The target is the flagellar protein FlbD: MITLTKLNNKEFTLNAIYIEQVESFPDTTITLTNGKKFVVKETEEDVQVKVLEFYQKINLLGLR

The starting nanobody, numbered sequentially rather than by an antibody scheme, is: QWQLVESGGGLVQAGGSLRLSCTASGFTGRINVMGWYRQTAGNEREWVAFIIFKIMIVYADSVKGRFTISRDNAKNTVYLQMNSLKPEDTAVYYCATYQLEDDELREYWGQGTPVTVSS

Backbone model:
Amino acid sequence: MITLTKLNNKEFTLNAIYIEQVESFPDTTITLTNGKKFVVKETEEDVQVKVLEFYQKINLLGLR
Amino acid sequence: QWQLVESGGGLVQAGGSLRLSCTASGFTGRINVMGWYRQTAGNEREWVAFIIFKIMIVYADSVKGRFTISRDNAKNTVYLQMNSLKPEDTAVYYCATYQLEDDELREYWGQGTPVTVSS
Repeated sequence: MITLTKLNNKEFTLNAIYIEQVESFPDTTITLTNGKKFVVKETEEDVQVKVLEFYQKINLLGLR
Repeated sequence: QWQLVESGGGLVQAGGSLRLSCTASGFTGRINVMGWYRQTAGNEREWVAFIIFKIMIVYADSVKGRFTISRDNAKNTVYLQMNSLKPEDTAVYYCATYQLEDDELREYWGQGTPVTVSS
């Protein structure tokens, strides 16, 4: 799970495995595999860091 | 039933190139992440390169600049272009993907394709 912040400052969590695309328009928009979209305050780069940390925590990329 | 089918392995001289491919089929959920592990005899598997669909590509430090992962957008197929191969790259290369099932992340990987790099 990763934590993100909507433009109204409400936090929410979402499983990063379902994120299909991250784009800036100029606000960061997250598109899920089911087509749902969230607009968040985090930058595209911030979201990428959170996604990487998610995959590291589940040992996919964390076999160090 | 699900399948991960690897191809492209073989024997190659050091400094040479190989291109691996992996096609996923029969999975009930969407595939959003695919990539490659490798394993040498008597060692734990190590991750090599993964593509997280439309988000990012990550490489292990040992292969950065030499290996390139890509995906065919029309297929659940990924490719690993391996250039400047070294004897240390000798391993069985496994394609892998992940599905979230009952709030548990399940790992799926294929039978493997052997790669031998001779000096």

All structures and binding effects here are computed predictions, not measurements.

## Mutant 1: I52L, K54N

The starting design, our first template, has no reliable pose, so the contacts of its CDR2 residues Ile52 and Lys54 are unknown. With I52L and K54N, it is predicted to bind about as well as before. The pose remains uncertain, and neither swap is kept.

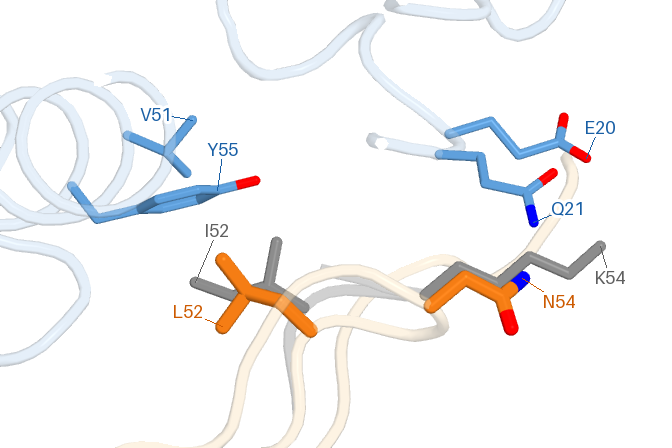
I52L and K54N near target Glu20, Gln21 and Tyr55, with old side chains gray, new ones orange and target residues blue. Only one of the repeated predictions is pictured each time, with dashes for its possible hydrogen bonds; only those that persist from model to model count as bonds in the text.

## Mutant 2: I52L, L105Y

I52L is now paired with L105Y in CDR3. In this model, the pair appears to improve binding, and it becomes the template. A defined pose emerges, with binder Leu52 against target Tyr55 and Tyr105 against target Ile17 and Leu60. Since mutant 1 also carries I52L, the broad tyrosine ring is the likelier cause.

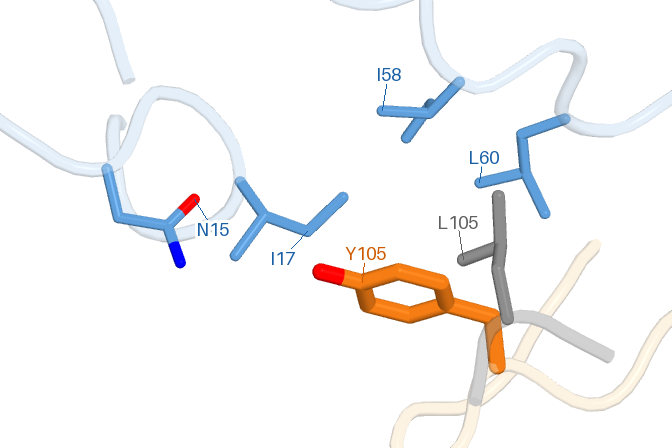
L105Y near target Ile17, Ile58 and Leu60, with the old binder overlaid on the new pose.

## Mutant 3: L52I, F53M, Y98M, E107Y

In the template, Leu52 meets target Tyr55, Phe53 grazes target Glu20, Tyr98 touches target Ile17, Tyr55 and Leu60, and Glu107 engages target Leu61. The predicted effect of the four swaps is favorable, and all are carried forward.

Ile52 keeps the Tyr55 contact, Met53 settles against Glu20, and Met98 retains Ile17 and Tyr55. Tyr107 rests on Leu60 and hydrogen-bonds to the backbone of target Ile58. Binder Lys54 gains a salt bridge and a backbone hydrogen bond with Glu20. Both loops plausibly fit better, but no single swap can be credited.

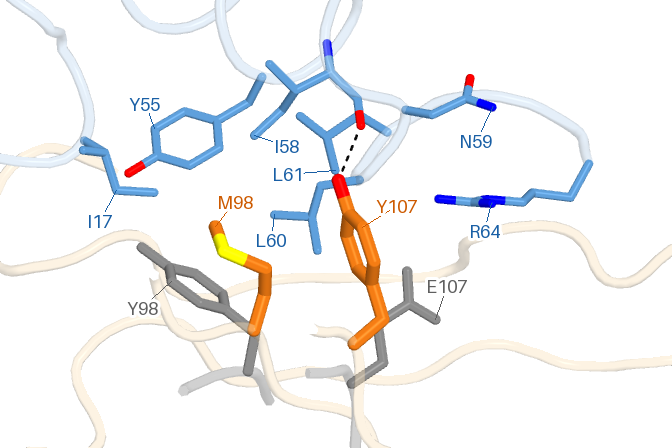
Y98M and E107Y among target Ile17, Tyr55, Ile58 and Leu60.

## Mutant 4: E104V, Y107L

Binder Glu104 has no consistent partner, while Tyr107 holds target Ile58 and Leu60. The mutant's modelled binding is on par with that of the template, which stays. Val104 is also unengaged, and Leu107 only brushes Leu60. New contacts, including a salt bridge from binder Glu46 to target Arg64, may compensate.

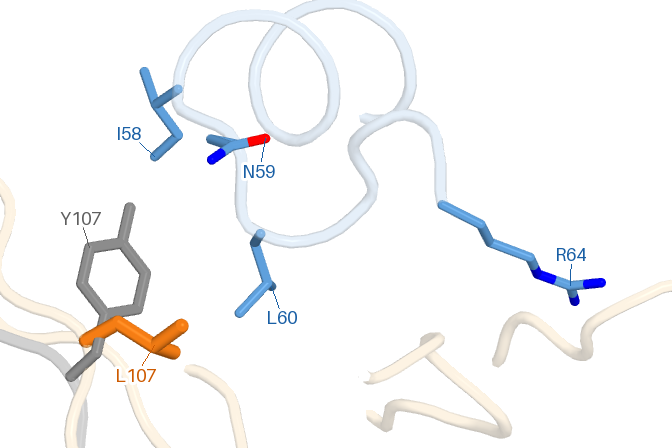
Y107L beside target Ile58, Asn59, Leu60 and Arg64.

## Mutant 5: M53K, M98Y

Met53 lies against target Glu20, and Met98 against target Ile17 and Tyr55. For predicted binding, these swaps are inconsequential, and neither is kept. Lys53 adds hydrogen bonds to the target backbone at Ile17 and Ile19, but Tyr98 disengages and binder Lys54 loses its salt bridge. Gains and losses may cancel.

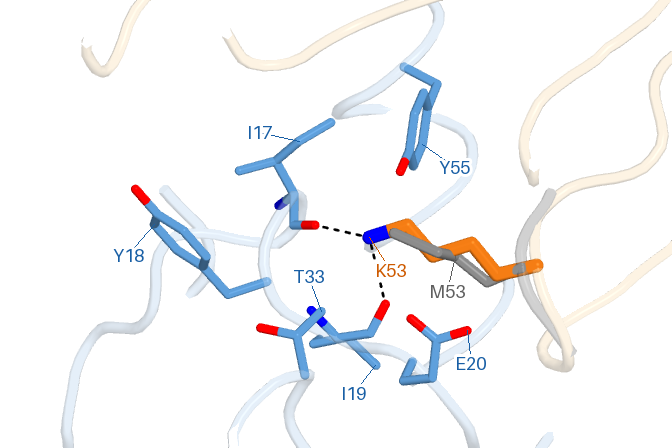
M53K near target Ile17, Ile19 and Glu20.

## Mutant 6: I55N, Y105I

Binder Ile55 nestles against target Ile19, Glu20 and Val22, and Tyr105 covers target Ile17, Phe54 and Ile58. Applied to the template, the swaps are predicted to disfavor binding. Asn55 makes no lasting contact, and Ile105 reaches only Ile58. Both probably leave nonpolar surface uncovered, one through polarity and the other through smaller size.

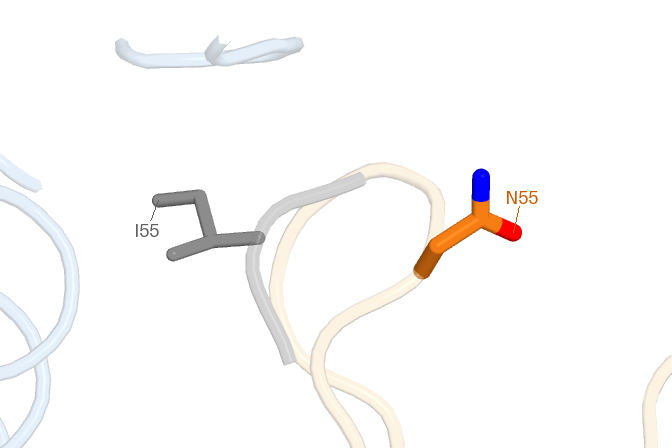
I55N, with the old binder overlaid on the new pose and no target residue close enough to draw.

## Mutant 7: V33M, M53R, I55Q, L100F

Val33 touches target Tyr55 and Leu60, Met53 and Ile55 line the target strand around Glu20, and Leu100 meets target Ile17 and Tyr18. With all four swapped, the binder ends up binding far worse in the prediction.

Met33 loses Leu60, and Gln55 touches only target Gln21. Arg53 adds a hydrogen bond to the Ile17 backbone, while Phe100 keeps both partners. Lost hydrophobic packing is a reasonable explanation, although the Lys54 salt bridge also disappears.

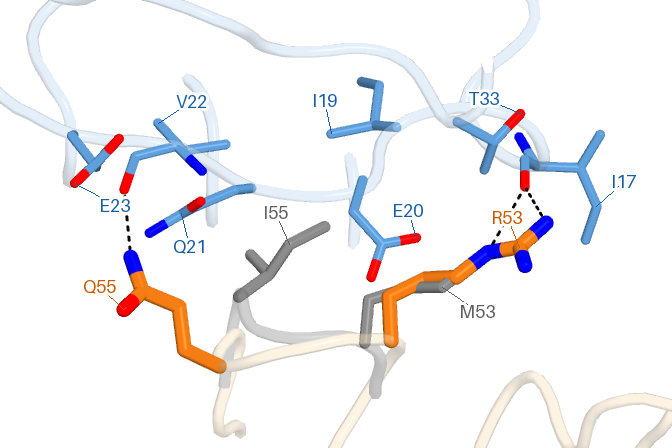
I55Q and M53R near target Ile17, Glu20, Gln21 and Val22.

## Mutant 8: F50T, Y105I

Phe50 leans on target Leu60 and Leu61, and Tyr105 on target Ile17, Phe54 and Ile58. In this model, replacing both rings leaves the binder far worse at binding. Thr50 falls out of contact, and Ile105 again keeps only Ile58. The smaller side chains seem unable to span these hydrophobic patches.

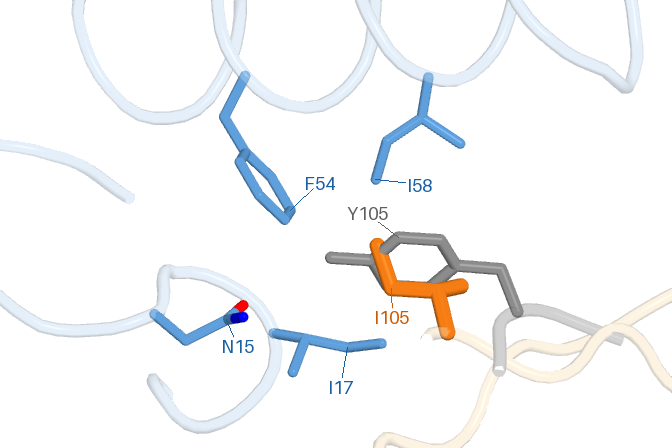
Y105I beside target Ile17, Phe54 and Ile58.

## Mutant 9: R30G, L100K, Y105F, Y107R

Arg30 forms a salt bridge with target Glu20, while Leu100, Tyr105 and Tyr107 cover a target surface that includes Ile17, Ile58 and Leu60. The computed verdict on these swaps is unfavorable.

Gly30 cannot form the bridge, and Arg107 merely skims the target's C-terminal loop. Lys100 and Phe105 both remain against Ile17, with Lys100 also hydrogen-bonding to target Tyr18, so the cost may lie mainly at positions 30 and 107.

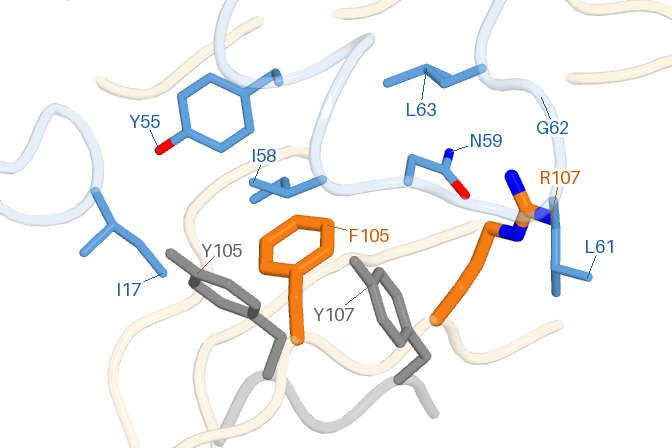
Y105F and Y107R near target Ile17, Tyr55, Ile58 and Asn59.

## Mutant 10: R30H, I55Y

Arg30 pairs with target Glu20, and Ile55 sits against target Ile19, Glu20 and Val22. This mutant's predicted binding is weaker than the template's. His30 moves to target Thr33, and binder Tyr55 contacts target Gln21 and the Val22 backbone. Neighboring Lys54 loses both bonds to Glu20, suggesting that the bulky ring disturbs the pairing of CDR2 with the target strand.

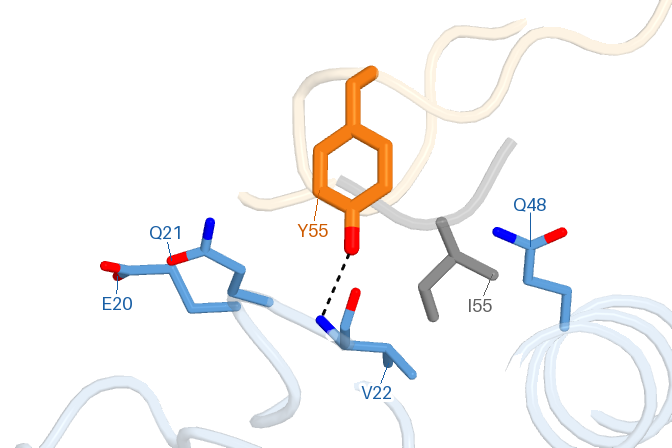
I55Y near target Glu20, Gln21 and Val22, with the old binder overlaid on the new pose.

## Mutant 11: R30N, I55N, Y105I, Y107N

These swaps replace Arg30 and Ile55, which touch the target strand, and the two tyrosines that engage target Ile58. For modelled binding, the combination is very harmful. Asn30 meets target Thr33, Ile105 loses target Phe54, and Asn55 and Asn107 find no stable partners. Short, polar asparagine is probably a poor substitute where larger side chains bury nonpolar surface.

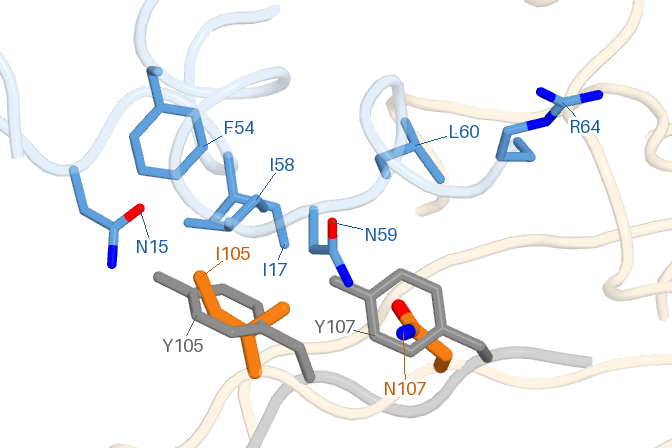
Y105I and Y107N near target Ile17, Phe54, Ile58 and Leu60.

## Mutant 12: M56H, M98R

In the template, still mutant 3, Met56 touches target Gln48, Val51 and Leu52, and Met98 touches target Ile17 and Tyr55. The two swaps are predicted to favor binding strongly, and this mutant becomes the template.

His56 keeps Gln48 and Leu52. Arg98 lies along target Leu60 and hydrogen-bonds to the backbone of target Gly62, while binder Asn32 gains packing against Tyr55 and Leu60. Arginine's long stem and hydrogen-donating tip may suit a loop offering both leucines and exposed backbone, though its contribution cannot be separated from that of His56.

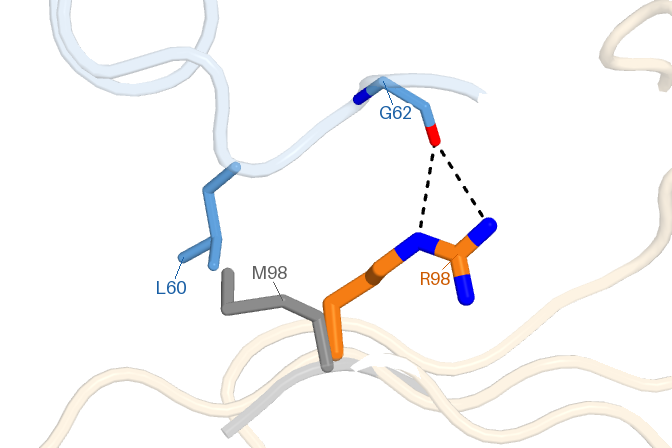
M98R near target Leu60 and Gly62, with the old binder overlaid on the new pose.

## Mutant 13: I52L, L100F

Binder Ile52 now meets target Leu52 and Tyr55, and Leu100 meets target Ile17 and Leu60. After these swaps, the binder is expected to bind far worse. No reliable pose remains, so contacts cannot explain the result. Both replacements are hydrophobic, which suggests that shape matters too.

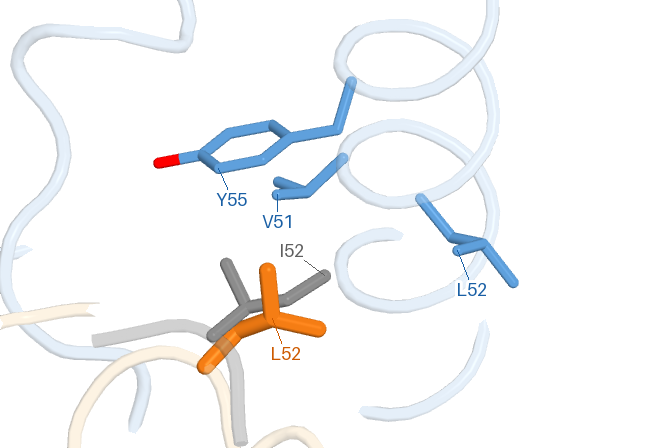
I52L near target Val51, Leu52 and Tyr55, with the mutant overlaid on the template's pose.

## Mutant 14: R98M, Y107P

Arg98 holds target Leu60 and Gly62. Tyr107 rests on target Leu60 and Arg64 and hydrogen-bonds to the Asn59 backbone. In this model, swapping both appears to weaken binding greatly. The pose shifts, leaving Met98 against target Ile58 and Leu60 and Pro107 unengaged. Neither new side chain can donate a hydrogen bond, which probably loosens the hold on the loop.

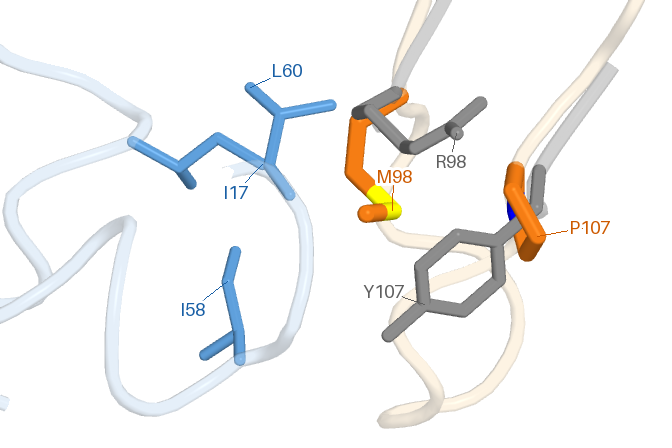
R98M and Y107P near target Ile17, Ile58 and Leu60, with the old binder overlaid on the new pose.

## Mutant 15: Q99D, Y107Q

Gln99 only grazes target Leu60, whereas Tyr107 engages target Asn59, Leu60 and Arg64. The prediction for this pair is strongly unfavorable. Neither Asp99 nor Gln107 maintains a contact. Losing the ring is a likely cause, but a new negative charge near a hydrophobic surface may contribute.

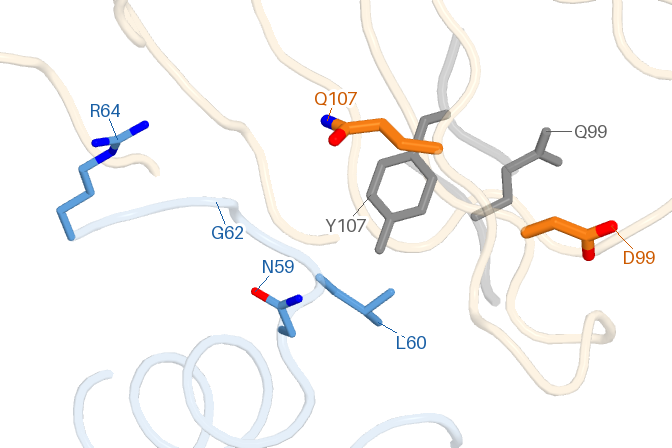
Y107Q and Q99D near target Asn59, Leu60, Gly62 and Arg64.

## Mutant 16: I52L, Y107A

Ile52 sits on the target helix at Leu52 and Tyr55, and Tyr107 on the loop beyond it. This mutant's computed binding is far weaker than the template's, and it cannot be placed with confidence. Alanine removes both ring and hydroxyl, which may matter more than I52L, since mutant 2 adopts a pose with that leucine present.

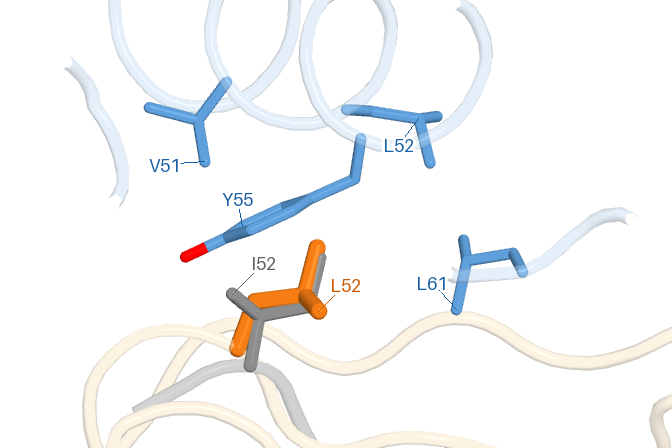
I52L beside target Val51, Leu52, Tyr55 and Leu61.

## Mutant 17: V58I, R98I

Binder Val58 touches target Leu52, and Arg98 holds target Leu60 and Gly62. Applied to the template, the swaps strongly disfavor predicted binding. Binder Ile58 keeps its partner, but the pose shifts and Ile98 touches only target Ile58. As in mutant 14, binder Asn32 loses its packing, suggesting that Arg98 helps set the whole orientation.

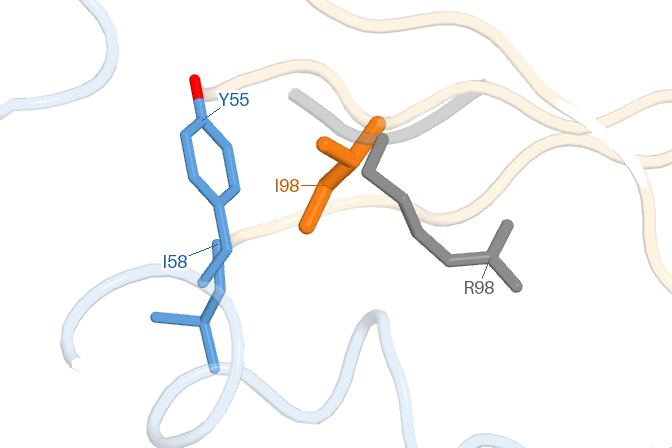
R98I near target Tyr55 and Ile58, with the old binder overlaid on the new pose.

## What FlbD wants from a binder

The best design is mutant 12, predicted to bind far better than the start. It carries F53M, M56H, Y98R, L105Y and E107Y: QWQLVESGGGLVQAGGSLRLSCTASGFTGRINVMGWYRQTAGNEREWVAFIIMKIHIVYADSVKGRFTISRDNAKNTVYLQMNSLKPEDTAVYYCATRQLEDDEYRYYWGQGTPVTVSS

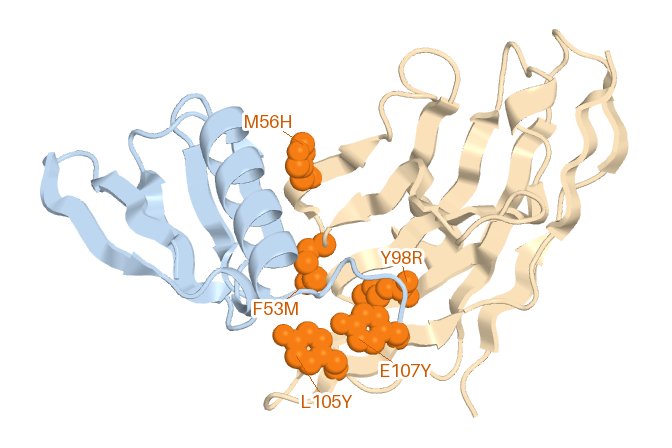
The final complex, with the target pale blue, the binder pale orange and side chains that differ from the start as orange spheres.

The predictions favor a binder that covers the target's C-terminal hydrophobic residues while hydrogen-bonding to their backbone. In CDR3, this means a long donor, Arg98, and the aromatic Tyr105 and Tyr107, supported by Leu100 and by Tyr37 and Trp109 of the framework. In CDR2, the favored arrangement places hydrophobic Phe50 and Ile52, along with His56, against the target helix. Lys54 pairs its backbone with the target strand, and branched, nonpolar Ile55 packs against both strand and helix.

The predictions disfavor polar or bulky aromatic residues at binder position 55, smaller replacements for the rings at 50 and 105, and purely hydrophobic replacements for Arg98. Small or polar substitutes for Tyr107 also fare poorly, as does I52L combined with L100F. Because every mutant carries several swaps, these preferences are inferred from combinations.